Biochemist: The target is NrdH-redoxin from Bacillales: MSSSKKIVLWSRKGCQACQELKAFLAEKGYSYENVDVEGRDYLRDILELKYGVRHVPVVEIGSHGIYEGITDSDFARIERLLSGSERSGGES

The starting binder is a nanobody, numbered sequentially rather than by an antibody scheme: QLQLVESGGGLVQAGGSLRLSCTASGSVKRMGWFRQGPGKEREFVAYILIGTGITYYADSVKGRFTISRDNAKNTLYLQMNSLKSEDTAVYYCAAEAPYYEDYEVWGKGTRVTVSS

Modelled complex:
Amino acid sequence: MSSSKKIVLWSRKGCQACQELKAFLAEKGYSYENVDVEGRDYLRDILELKYGVRHVPVVEIGSHGIYEGITDSDFARIERLLSGSERSGGES
Amino acid sequence: QLQLVESGGGLVQAGGSLRLSCTASGSVKRMGWFRQGPGKEREFVAYILIGTGITYYADSVKGRFTISRDNAKNTLYLQMNSLKSEDTAVYYCAAEAPYYEDYEVWGKGTRVTVSS
């Protein structure tokens, strides 16, 4: 596997920002794991423990066990991180 | 009809180690360990996303517990080191099936008792 980063999207149904992120990732060809928190408070508990928030979307981007969580809808930062990953030629 | 079978619970001295196992009968997207101590609500312990392999831990167990998975055996592990009396609980495996986002299954639990 030549991809340098993995992507996790924490999301729920009915979340417009979540749908916009999904569309962006799909259009750019990034593989990601979607974690739907709808109706599962324990998943929101996990987010709170790690990132201090209970809302979605949260994007985790990283590799080798080290992940950066983006919780504030900073799409420019998300795009910059993913563009760096795209330069390495990660398709999936 | 996803089923989870836990094993590996028992009595152990404080400072000791124990390894829990959980075998799933079918495909899963995510798995984790939760526990319920005497007179307490069930709490999160550790969780793993199968696709990416990313792991999550409750603060109370970080550095002492390690979650891992053998994909070939469809089995989740929890290695518990440096056990404390506060870790005494029934430990539950939980998993989410890939076909229904609200569909989750819980095992019957395995008891861990940490003696002083």
């Amino acid at each position: 596997m030549s991809s340098s980063k993995k992507i996790v999207l924490w999301s729920r149904k009915g979340c417009q920002a979540c749908q916009e992120l999904k569309a962006f990732l799909a259009e750019k060809g990034y593989s990601y794991e979607n974690v739907d928190v709808e109706g599962r408070d324990y998943l929101r508990d996990i987010l709170e423990l790690k990132y201090g928030v209970r809302h979605v979307p949260v994007v985790e981007i990283g590799s080798h066990g080290i992940y950066e969580g983006i919780t504030d809808s900073d799409f420019a930062r998300i795009e910059r991180l993913l563009s760096g990953s795209e330069r390495s030629g990660g398709e999936s | 009809q996803l089923q989870l079978v836990e094993s590996g619970g028992g009595l152990v001295q404080a400072g000791g180690s124990l390894r829990l196992s959980c075998t799933a009968s079918g495909s899963v997207k995510r798995m984790g360990w939760f526990r319920q101590g005497p007179g307490k609500e069930r709490e999160f312990v550790a969780y793993i996303l199968i696709g990416t392999g990313i792991t999550y831990y409750a603060d109370s167990v970080k550095g002492r517990f390690t979650i891992s998975r053998d994909n070939a055996k469809n089995t989740l592990y929890l290695q518990m080191n440096s056990l404390k009396s506060e870790d005494t609980a029934v430990y539950y495996c939980a998993a989410e099936a890939p076909y229904y986002e609200d569909y989750e299954v819980w095992g019957k639990g395995t008891r861990v008792t940490v003696s002083s």

Where do they meet?

Structural biologist: The structures and binding outcomes here all come from computational prediction, not measurement. The nanobody's framework residues Phe34, Phe44 and Tyr47 cover a helical target patch formed by Tyr42, Leu43, Ile46 and Leu49. Its CDR2 loop lies against the target's strands, around Lys6, Val8, Glu33 and Tyr67. CDR1 reaches target Asn34 and Val35, and CDR3 meets Arg40 in a target loop.

Biochemist: With the starting design as the reference, what do isoleucine 54 to tyrosine and glutamate 101 to arginine do in the binder?

Structural biologist: They bring a large predicted loss. Ile54 in CDR2 rests against target Tyr67, while Glu101 in CDR3 makes a backbone hydrogen bond to target Arg40. The variant has no reliable binding pose. Extra bulk at 54 or a positive charge near Arg40 could be responsible, but their effects cannot be separated.

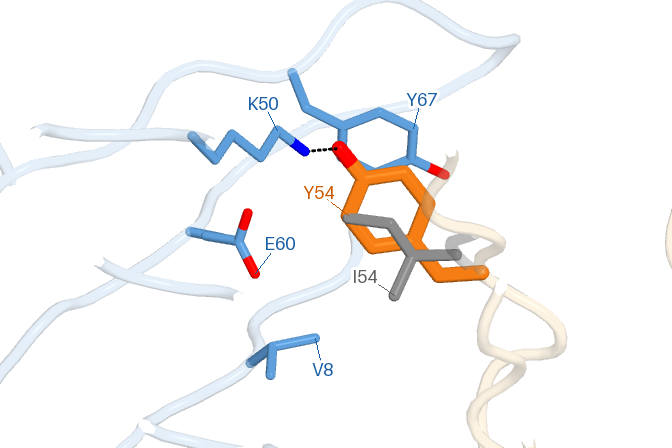
Isoleucine 54 to tyrosine, with the old side chain gray, the new one orange and target residues, including Glu60 and Tyr67, blue. Throughout, dashed lines are the polar contacts of just the one model drawn; the text goes by what most predictions agree on, which may be fewer bonds.

Biochemist: What about glutamate 101 to aspartate?

Structural biologist: It is predicted to be tolerated, without improving on the reference. The shorter acid keeps the backbone bond to target Arg40 and remains near the like charge of target Asp36, so the local chemistry changes little.

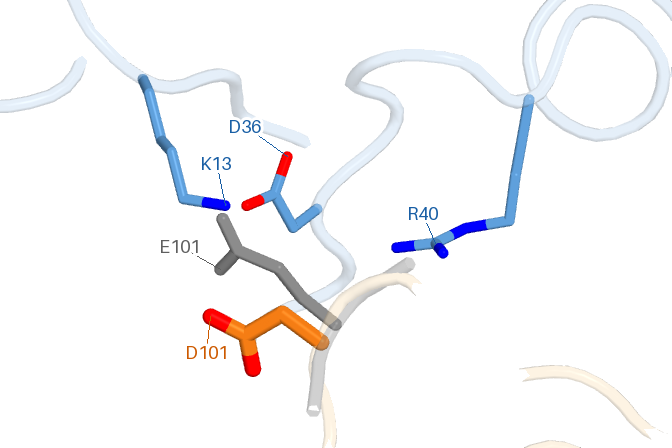
Glutamate 101 to aspartate beside target Lys13, Asp36 and Arg40.

Biochemist: And glutamate 104 to valine, further along CDR3?

Structural biologist: That scores level with the reference and is not kept. Glu104 only grazes target Arg40 and Tyr42, whereas valine packs against both, but the closer contact brings no evident benefit.

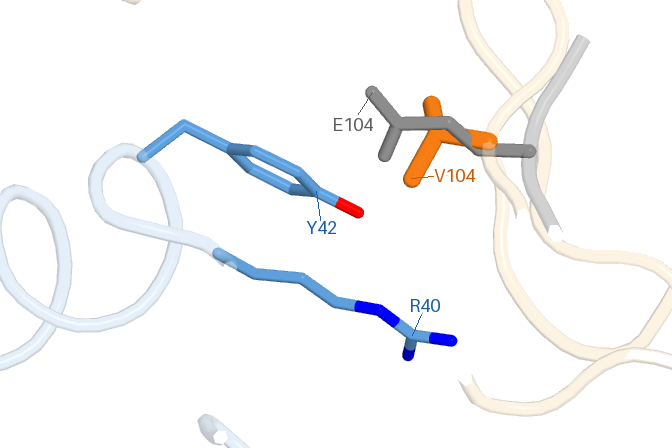
Glutamate 104 to valine with target Arg40 and Tyr42.

Biochemist: How does arginine 30 to tyrosine fare with glycine 51 to arginine?

Structural biologist: This variant is a far poorer predicted binder. Arg30 in CDR1 hydrogen bonds to the backbone of target Asn34 and leans on Val35, while Gly51 in CDR2 makes a backbone bond to target Glu33. With both replaced, the nanobody cannot be placed confidently, which leaves the cause unresolved.

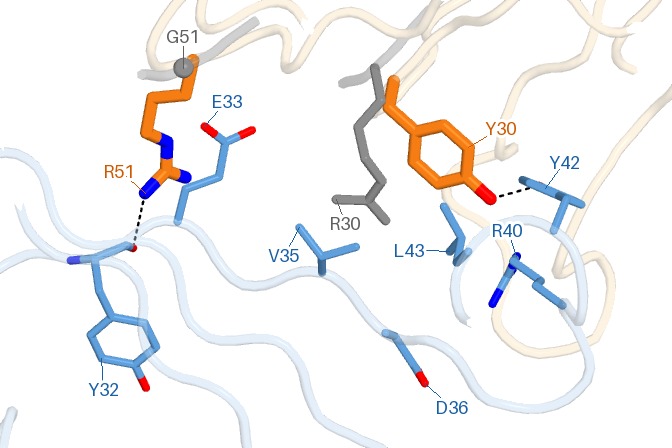
Arginine 30 to tyrosine and glycine 51 to arginine, with target Glu33, Val35 and Arg40.

Biochemist: What happens with glycine 51 to lysine alone?

Structural biologist: It is predicted to be harmless, and the reference stands. The backbone bond to target Glu33 disappears, and lysine merely brushes target Ser31 and Glu33. Apparently neither that bond nor glycine's flexibility is essential.

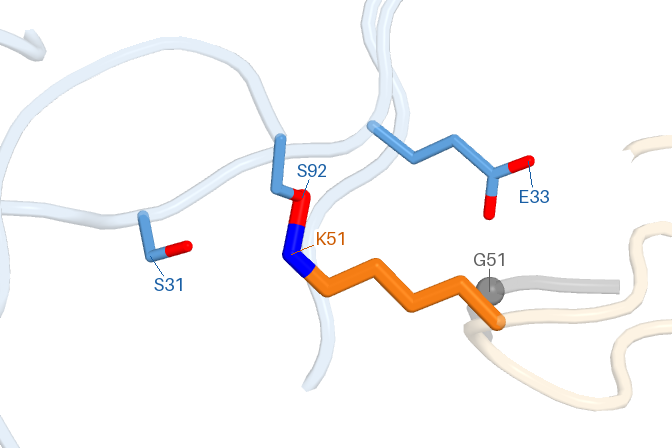
Glycine 51 to lysine near target Ser31 and Glu33.

Biochemist: Just past CDR2, what about tyrosine 56 to isoleucine?

Structural biologist: That is predicted to be severely damaging. Tyr56 nestles among target Trp10, Ile46, Lys50 and Glu60, and hydrogen bonds to Glu60, linking the helical patch to the strands. Isoleucine gives no dependable pose, plausibly because it lacks both the ring's reach and its hydroxyl.

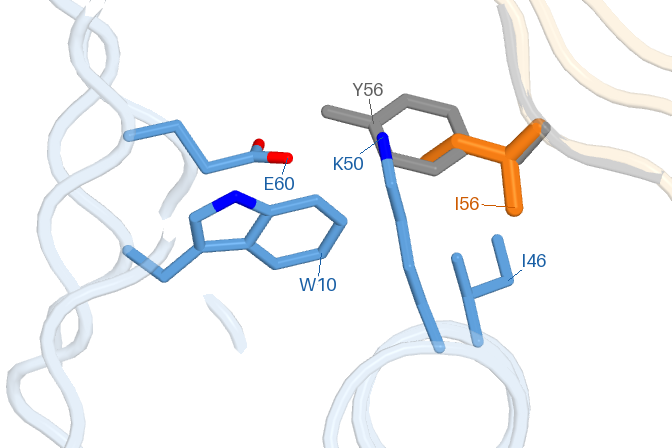
Tyrosine 56 to isoleucine, laid onto the reference pose, with target Trp10, Ile46, Lys50 and Glu60.

Biochemist: And tyrosine 56 to leucine?

Structural biologist: It also scores far below the reference, with no trustworthy pose. Leucine branches further from the backbone than isoleucine, so the shared result suggests that a hydrophobic side chain alone cannot replace tyrosine here.

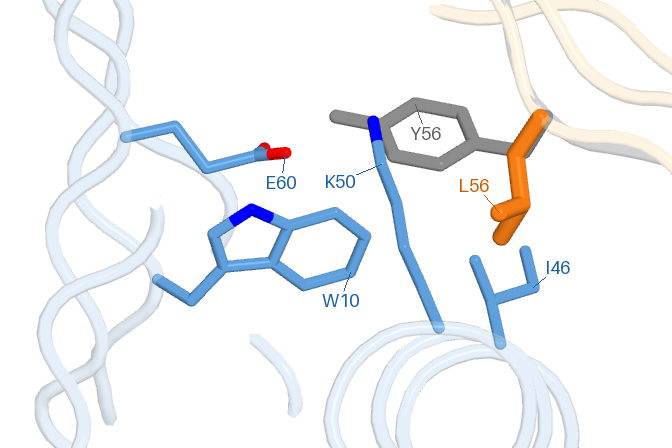
Tyrosine 56 to leucine, laid onto the reference pose, with target Trp10, Ile46, Lys50 and Glu60.

Biochemist: What comes of threonine 52 to valine together with glutamate 101 to aspartate?

Structural biologist: The pair gives a predicted gain and becomes the reference. In CDR2, valine replaces threonine's hydroxyl with a methyl group. It keeps the packing against target Lys6 and Val8, but trades hydrogen bonds with Lys6 and Glu33 for a backbone bond to target Tyr67. Asp101 retains its bond to target Arg40 and is no longer close to Asp36. Since Asp101 alone makes little difference, valine probably matters, perhaps by suiting the nonpolar surface, though the two may cooperate.

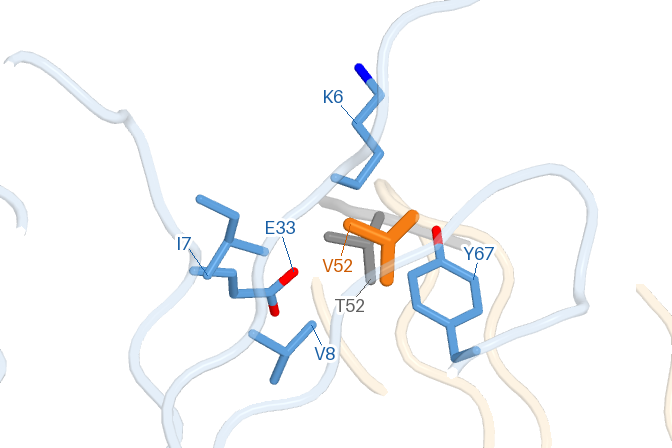
Threonine 52 to valine among target Lys6, Val8, Glu33 and Tyr67.

Biochemist: From there, how about isoleucine 54 to leucine with tyrosine 56 to methionine?

Structural biologist: They are predicted to be very harmful. In the reference, Ile54 touches target Glu60 and Tyr67, and Tyr56 still bonds to Glu60. The variant has no convincing pose. The single substitutions at 56 make the missing tyrosine the likelier cause, while leucine's effect at 54 remains unknown.

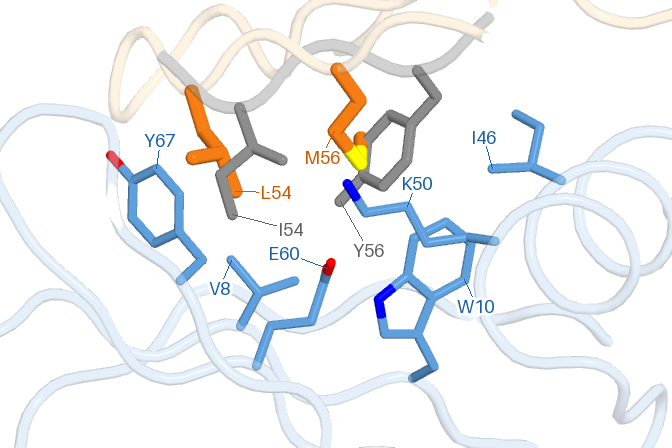
Isoleucine 54 to leucine and tyrosine 56 to methionine, with target Trp10, Glu60 and Tyr67.

Biochemist: What does aspartate 102 to asparagine do in CDR3?

Structural biologist: It is predicted to be advantageous and is carried forward. Asp102 has no lasting target contact, whereas Asn102 hydrogen bonds to target Arg40, although binder Asp101 loses its backbone bond there. Removing a charge may help this acidic loop settle near target Asp36.

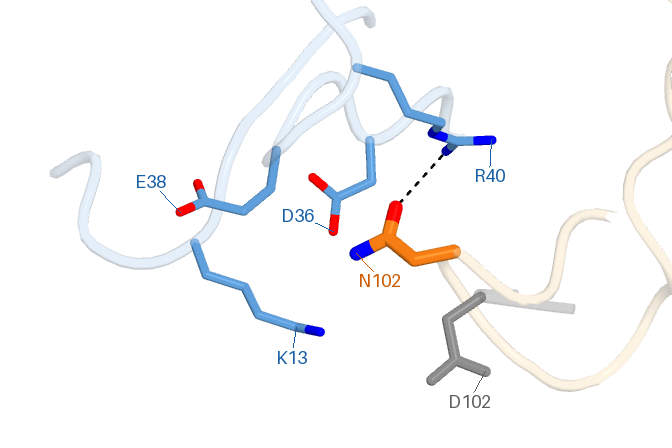
Aspartate 102 to asparagine near target Asp36, Glu38 and Arg40.

Biochemist: And arginine 30 to lysine with tyrosine 56 to tryptophan?

Structural biologist: The predicted loss is large, and the pose becomes uncertain. In this reference, Arg30 adds a salt bridge with target Glu33 to its earlier contacts. Lysine keeps the charge with less hydrogen bonding capacity, and tryptophan is bulkier than tyrosine and has no hydroxyl for target Glu60. Either substitution could contribute.

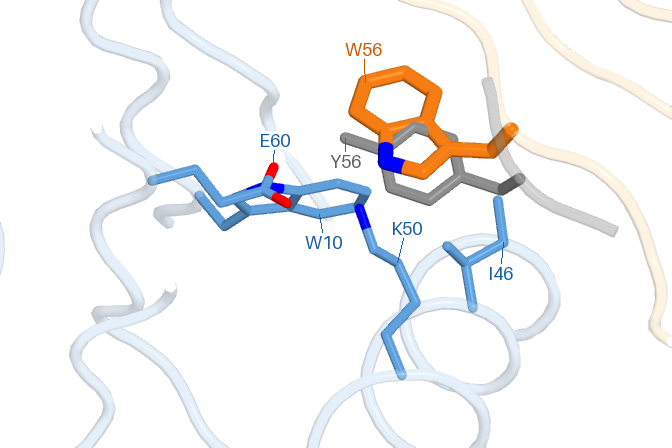
Tyrosine 56 to tryptophan with target Trp10, Ile46, Lys50 and Glu60.

Biochemist: What about isoleucine 54 to arginine with proline 98 to leucine?

Structural biologist: That variant is a better predicted binder, and both substitutions enter the reference. Arg54 keeps the contact with target Tyr67 and adds a salt bridge to Glu60 and a hydrogen bond to Tyr51, despite the target's positive Lys50 nearby. Binder Val52 shifts its backbone bonding from target Tyr67 to Lys6 and Glu33. Position 98 in CDR3 has no persistent target contact either way, so arginine is the more visible explanation, but leucine could affect the loop's shape.

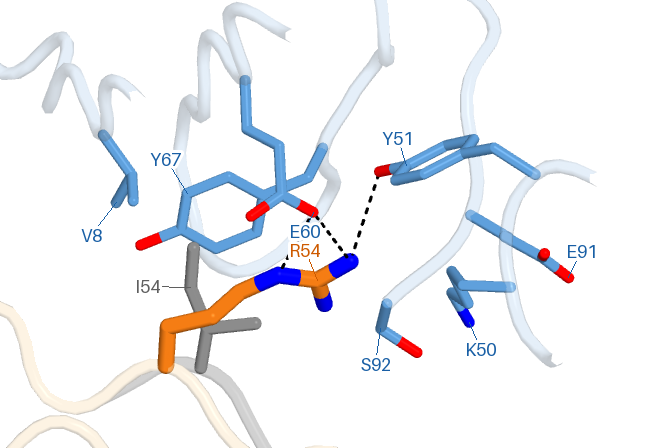
Isoleucine 54 to arginine among target Lys50, Tyr51, Glu60 and Tyr67.

Biochemist: How does the binder respond to leucine 49 to serine?

Structural biologist: It scores far below the reference. At the start of CDR2, this leucine covers target Val8 and Val35. Serine gives up that packing for a hydrogen bond to target Glu33, which seems poor compensation for the lost hydrophobic contact.

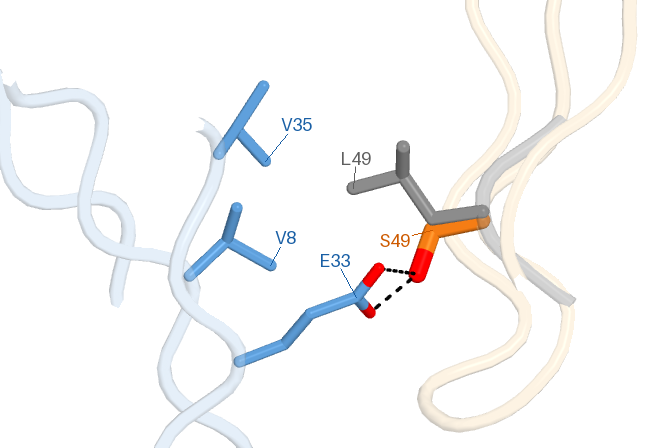
Leucine 49 to serine beside target Val8, Glu33 and Val35.

Biochemist: And to arginine 30 to methionine with glutamate 104 to aspartate?

Structural biologist: Together they are predicted to be tolerated, but are not adopted. Methionine stays against target Val35 while losing the polar links to Glu33 and Asn34. Binder Glu104 now has a salt bridge with target Arg40, which aspartate preserves while adding a hydrogen bond to Tyr42. Arg30's polar contacts may be dispensable, or the substitutions may offset each other.

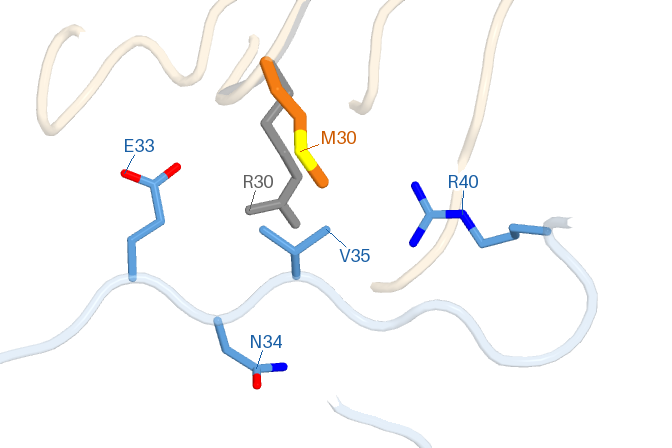
Arginine 30 to methionine with target Glu33, Asn34 and Val35.

Biochemist: What follows from arginine 54 to lysine with asparagine 102 to aspartate?

Structural biologist: A predicted loss, so the reference holds. Lysine maintains the salt bridge to target Glu60 but drops the bond to Tyr51. Asp102 forms salt bridges with target Lys13 and Arg40, yet sits near the negative Asp36. This reverses an earlier helpful substitution, though lysine could also be responsible. Extra salt bridges do not guarantee improvement.

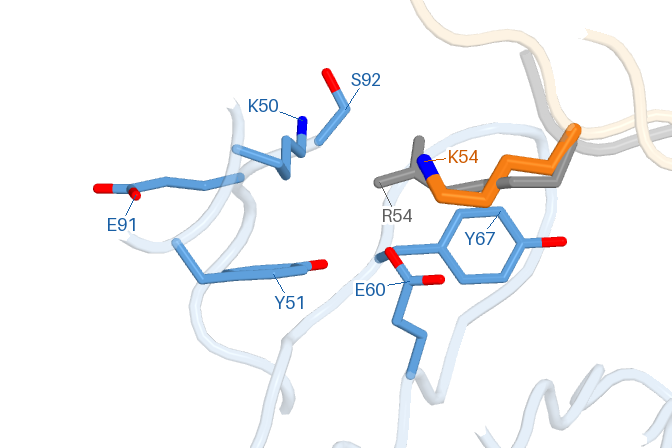
Arginine 54 to lysine near target Tyr51, Glu60 and Tyr67.

Biochemist: How do leucine 49 to alanine and tyrosine 56 to arginine affect the binder?

Structural biologist: They are predicted to be highly damaging, leaving no credible pose. Alanine is probably too short to cover target Val8 and Val35. Arginine might pair with target Glu60, but lacks tyrosine's ring to set against Trp10 and Ile46. Both positions are sensitive on their own, so either could explain the loss.

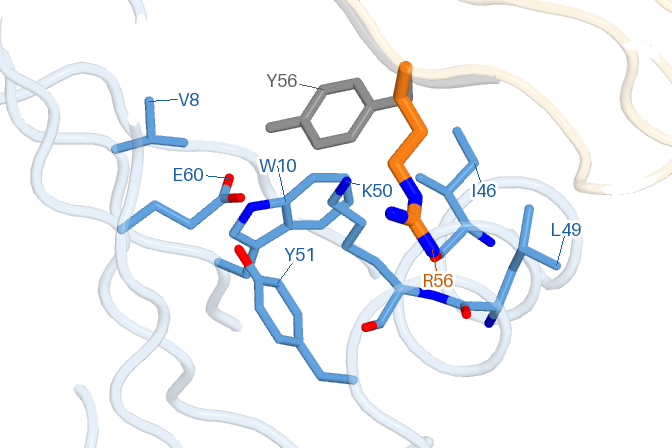
Tyrosine 56 to arginine, laid onto the reference pose, with target Trp10, Ile46, Lys50 and Glu60.

Biochemist: What about asparagine 102 to histidine?

Structural biologist: It is predicted to be harmless, and asparagine stays. Histidine still lies against target Arg40 but hydrogen bonds to Asp36 instead. That fits a preference for a polar, largely uncharged side chain between these opposite charges.

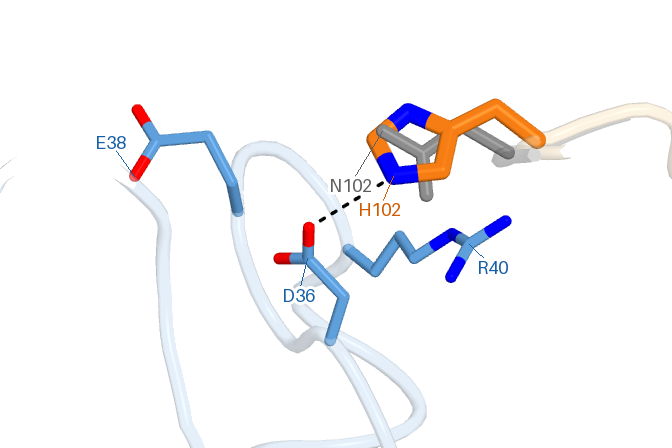
Asparagine 102 to histidine near target Asp36, Glu38 and Arg40.

Biochemist: And in CDR2, leucine 49 to phenylalanine with arginine 54 to phenylalanine?

Structural biologist: This variant is a much poorer predicted binder than the reference. Phe49 keeps the packing against target Val8 and Val35 and also reaches Trp10 and Glu33. Phe54 lies against target Val8, Glu60 and Tyr67, but forfeits the salt bridge to Glu60 and the bond to Tyr51. Binder Val52 also loses its backbone bonds to target Lys6 and Glu33. The rings may displace the loop, though neither can be singled out.

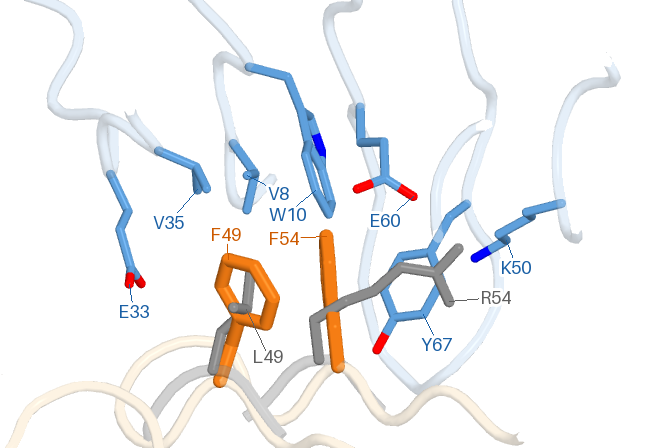
Leucine 49 to phenylalanine and arginine 54 to phenylalanine, with target Val8, Trp10, Glu60 and Tyr67.

Biochemist: Which design comes out best overall?

Structural biologist: The one combining threonine 52 to valine, isoleucine 54 to arginine, proline 98 to leucine, glutamate 101 to aspartate and aspartate 102 to asparagine. It is a far better predicted binder than the starting design, with a confidently modelled interface.

Its sequence is: QLQLVESGGGLVQAGGSLRLSCTASGSVKRMGWFRQGPGKEREFVAYILIGVGRTYYADSVKGRFTISRDNAKNTLYLQMNSLKSEDTAVYYCAAEALYYDNYEVWGKGTRVTVSS

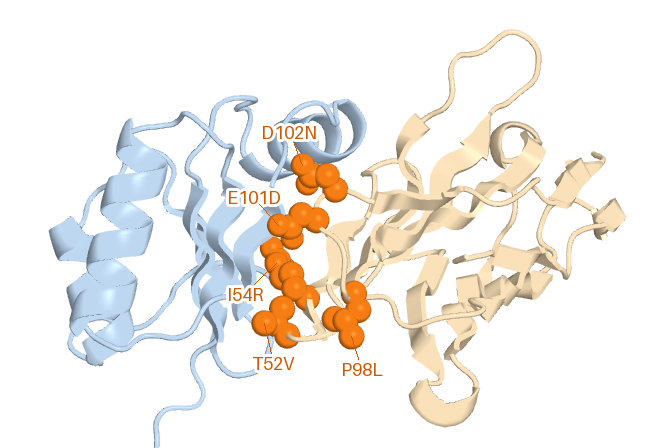
The whole final complex, with the target pale blue, the binder pale orange and side chains that differ from the start as orange spheres.

Biochemist: So what does this target want from a binder?

Structural biologist: The predictions favor tyrosine at binder position 56, with its ring against target Trp10 and Ile46 and its hydroxyl at Glu60, and a medium-sized hydrophobic residue, leucine, at 49 over target Val8 and Val35. The binder's aromatic Phe34, Phe44 and Tyr47 cover the helical patch, although no variant tests them.

Around that core, they favor a neutral polar side chain at 102 beside target Arg40. Valine at 52 and arginine at 54, the latter reaching target Glu60 and Tyr51, also look helpful, though each gain comes with a second substitution. Positions 51 and 104 appear more forgiving.

They argue against replacing Tyr56, making 49 small and polar, or putting phenylalanine at both 49 and 54. More packing or more salt bridges alone do not ensure a predicted gain.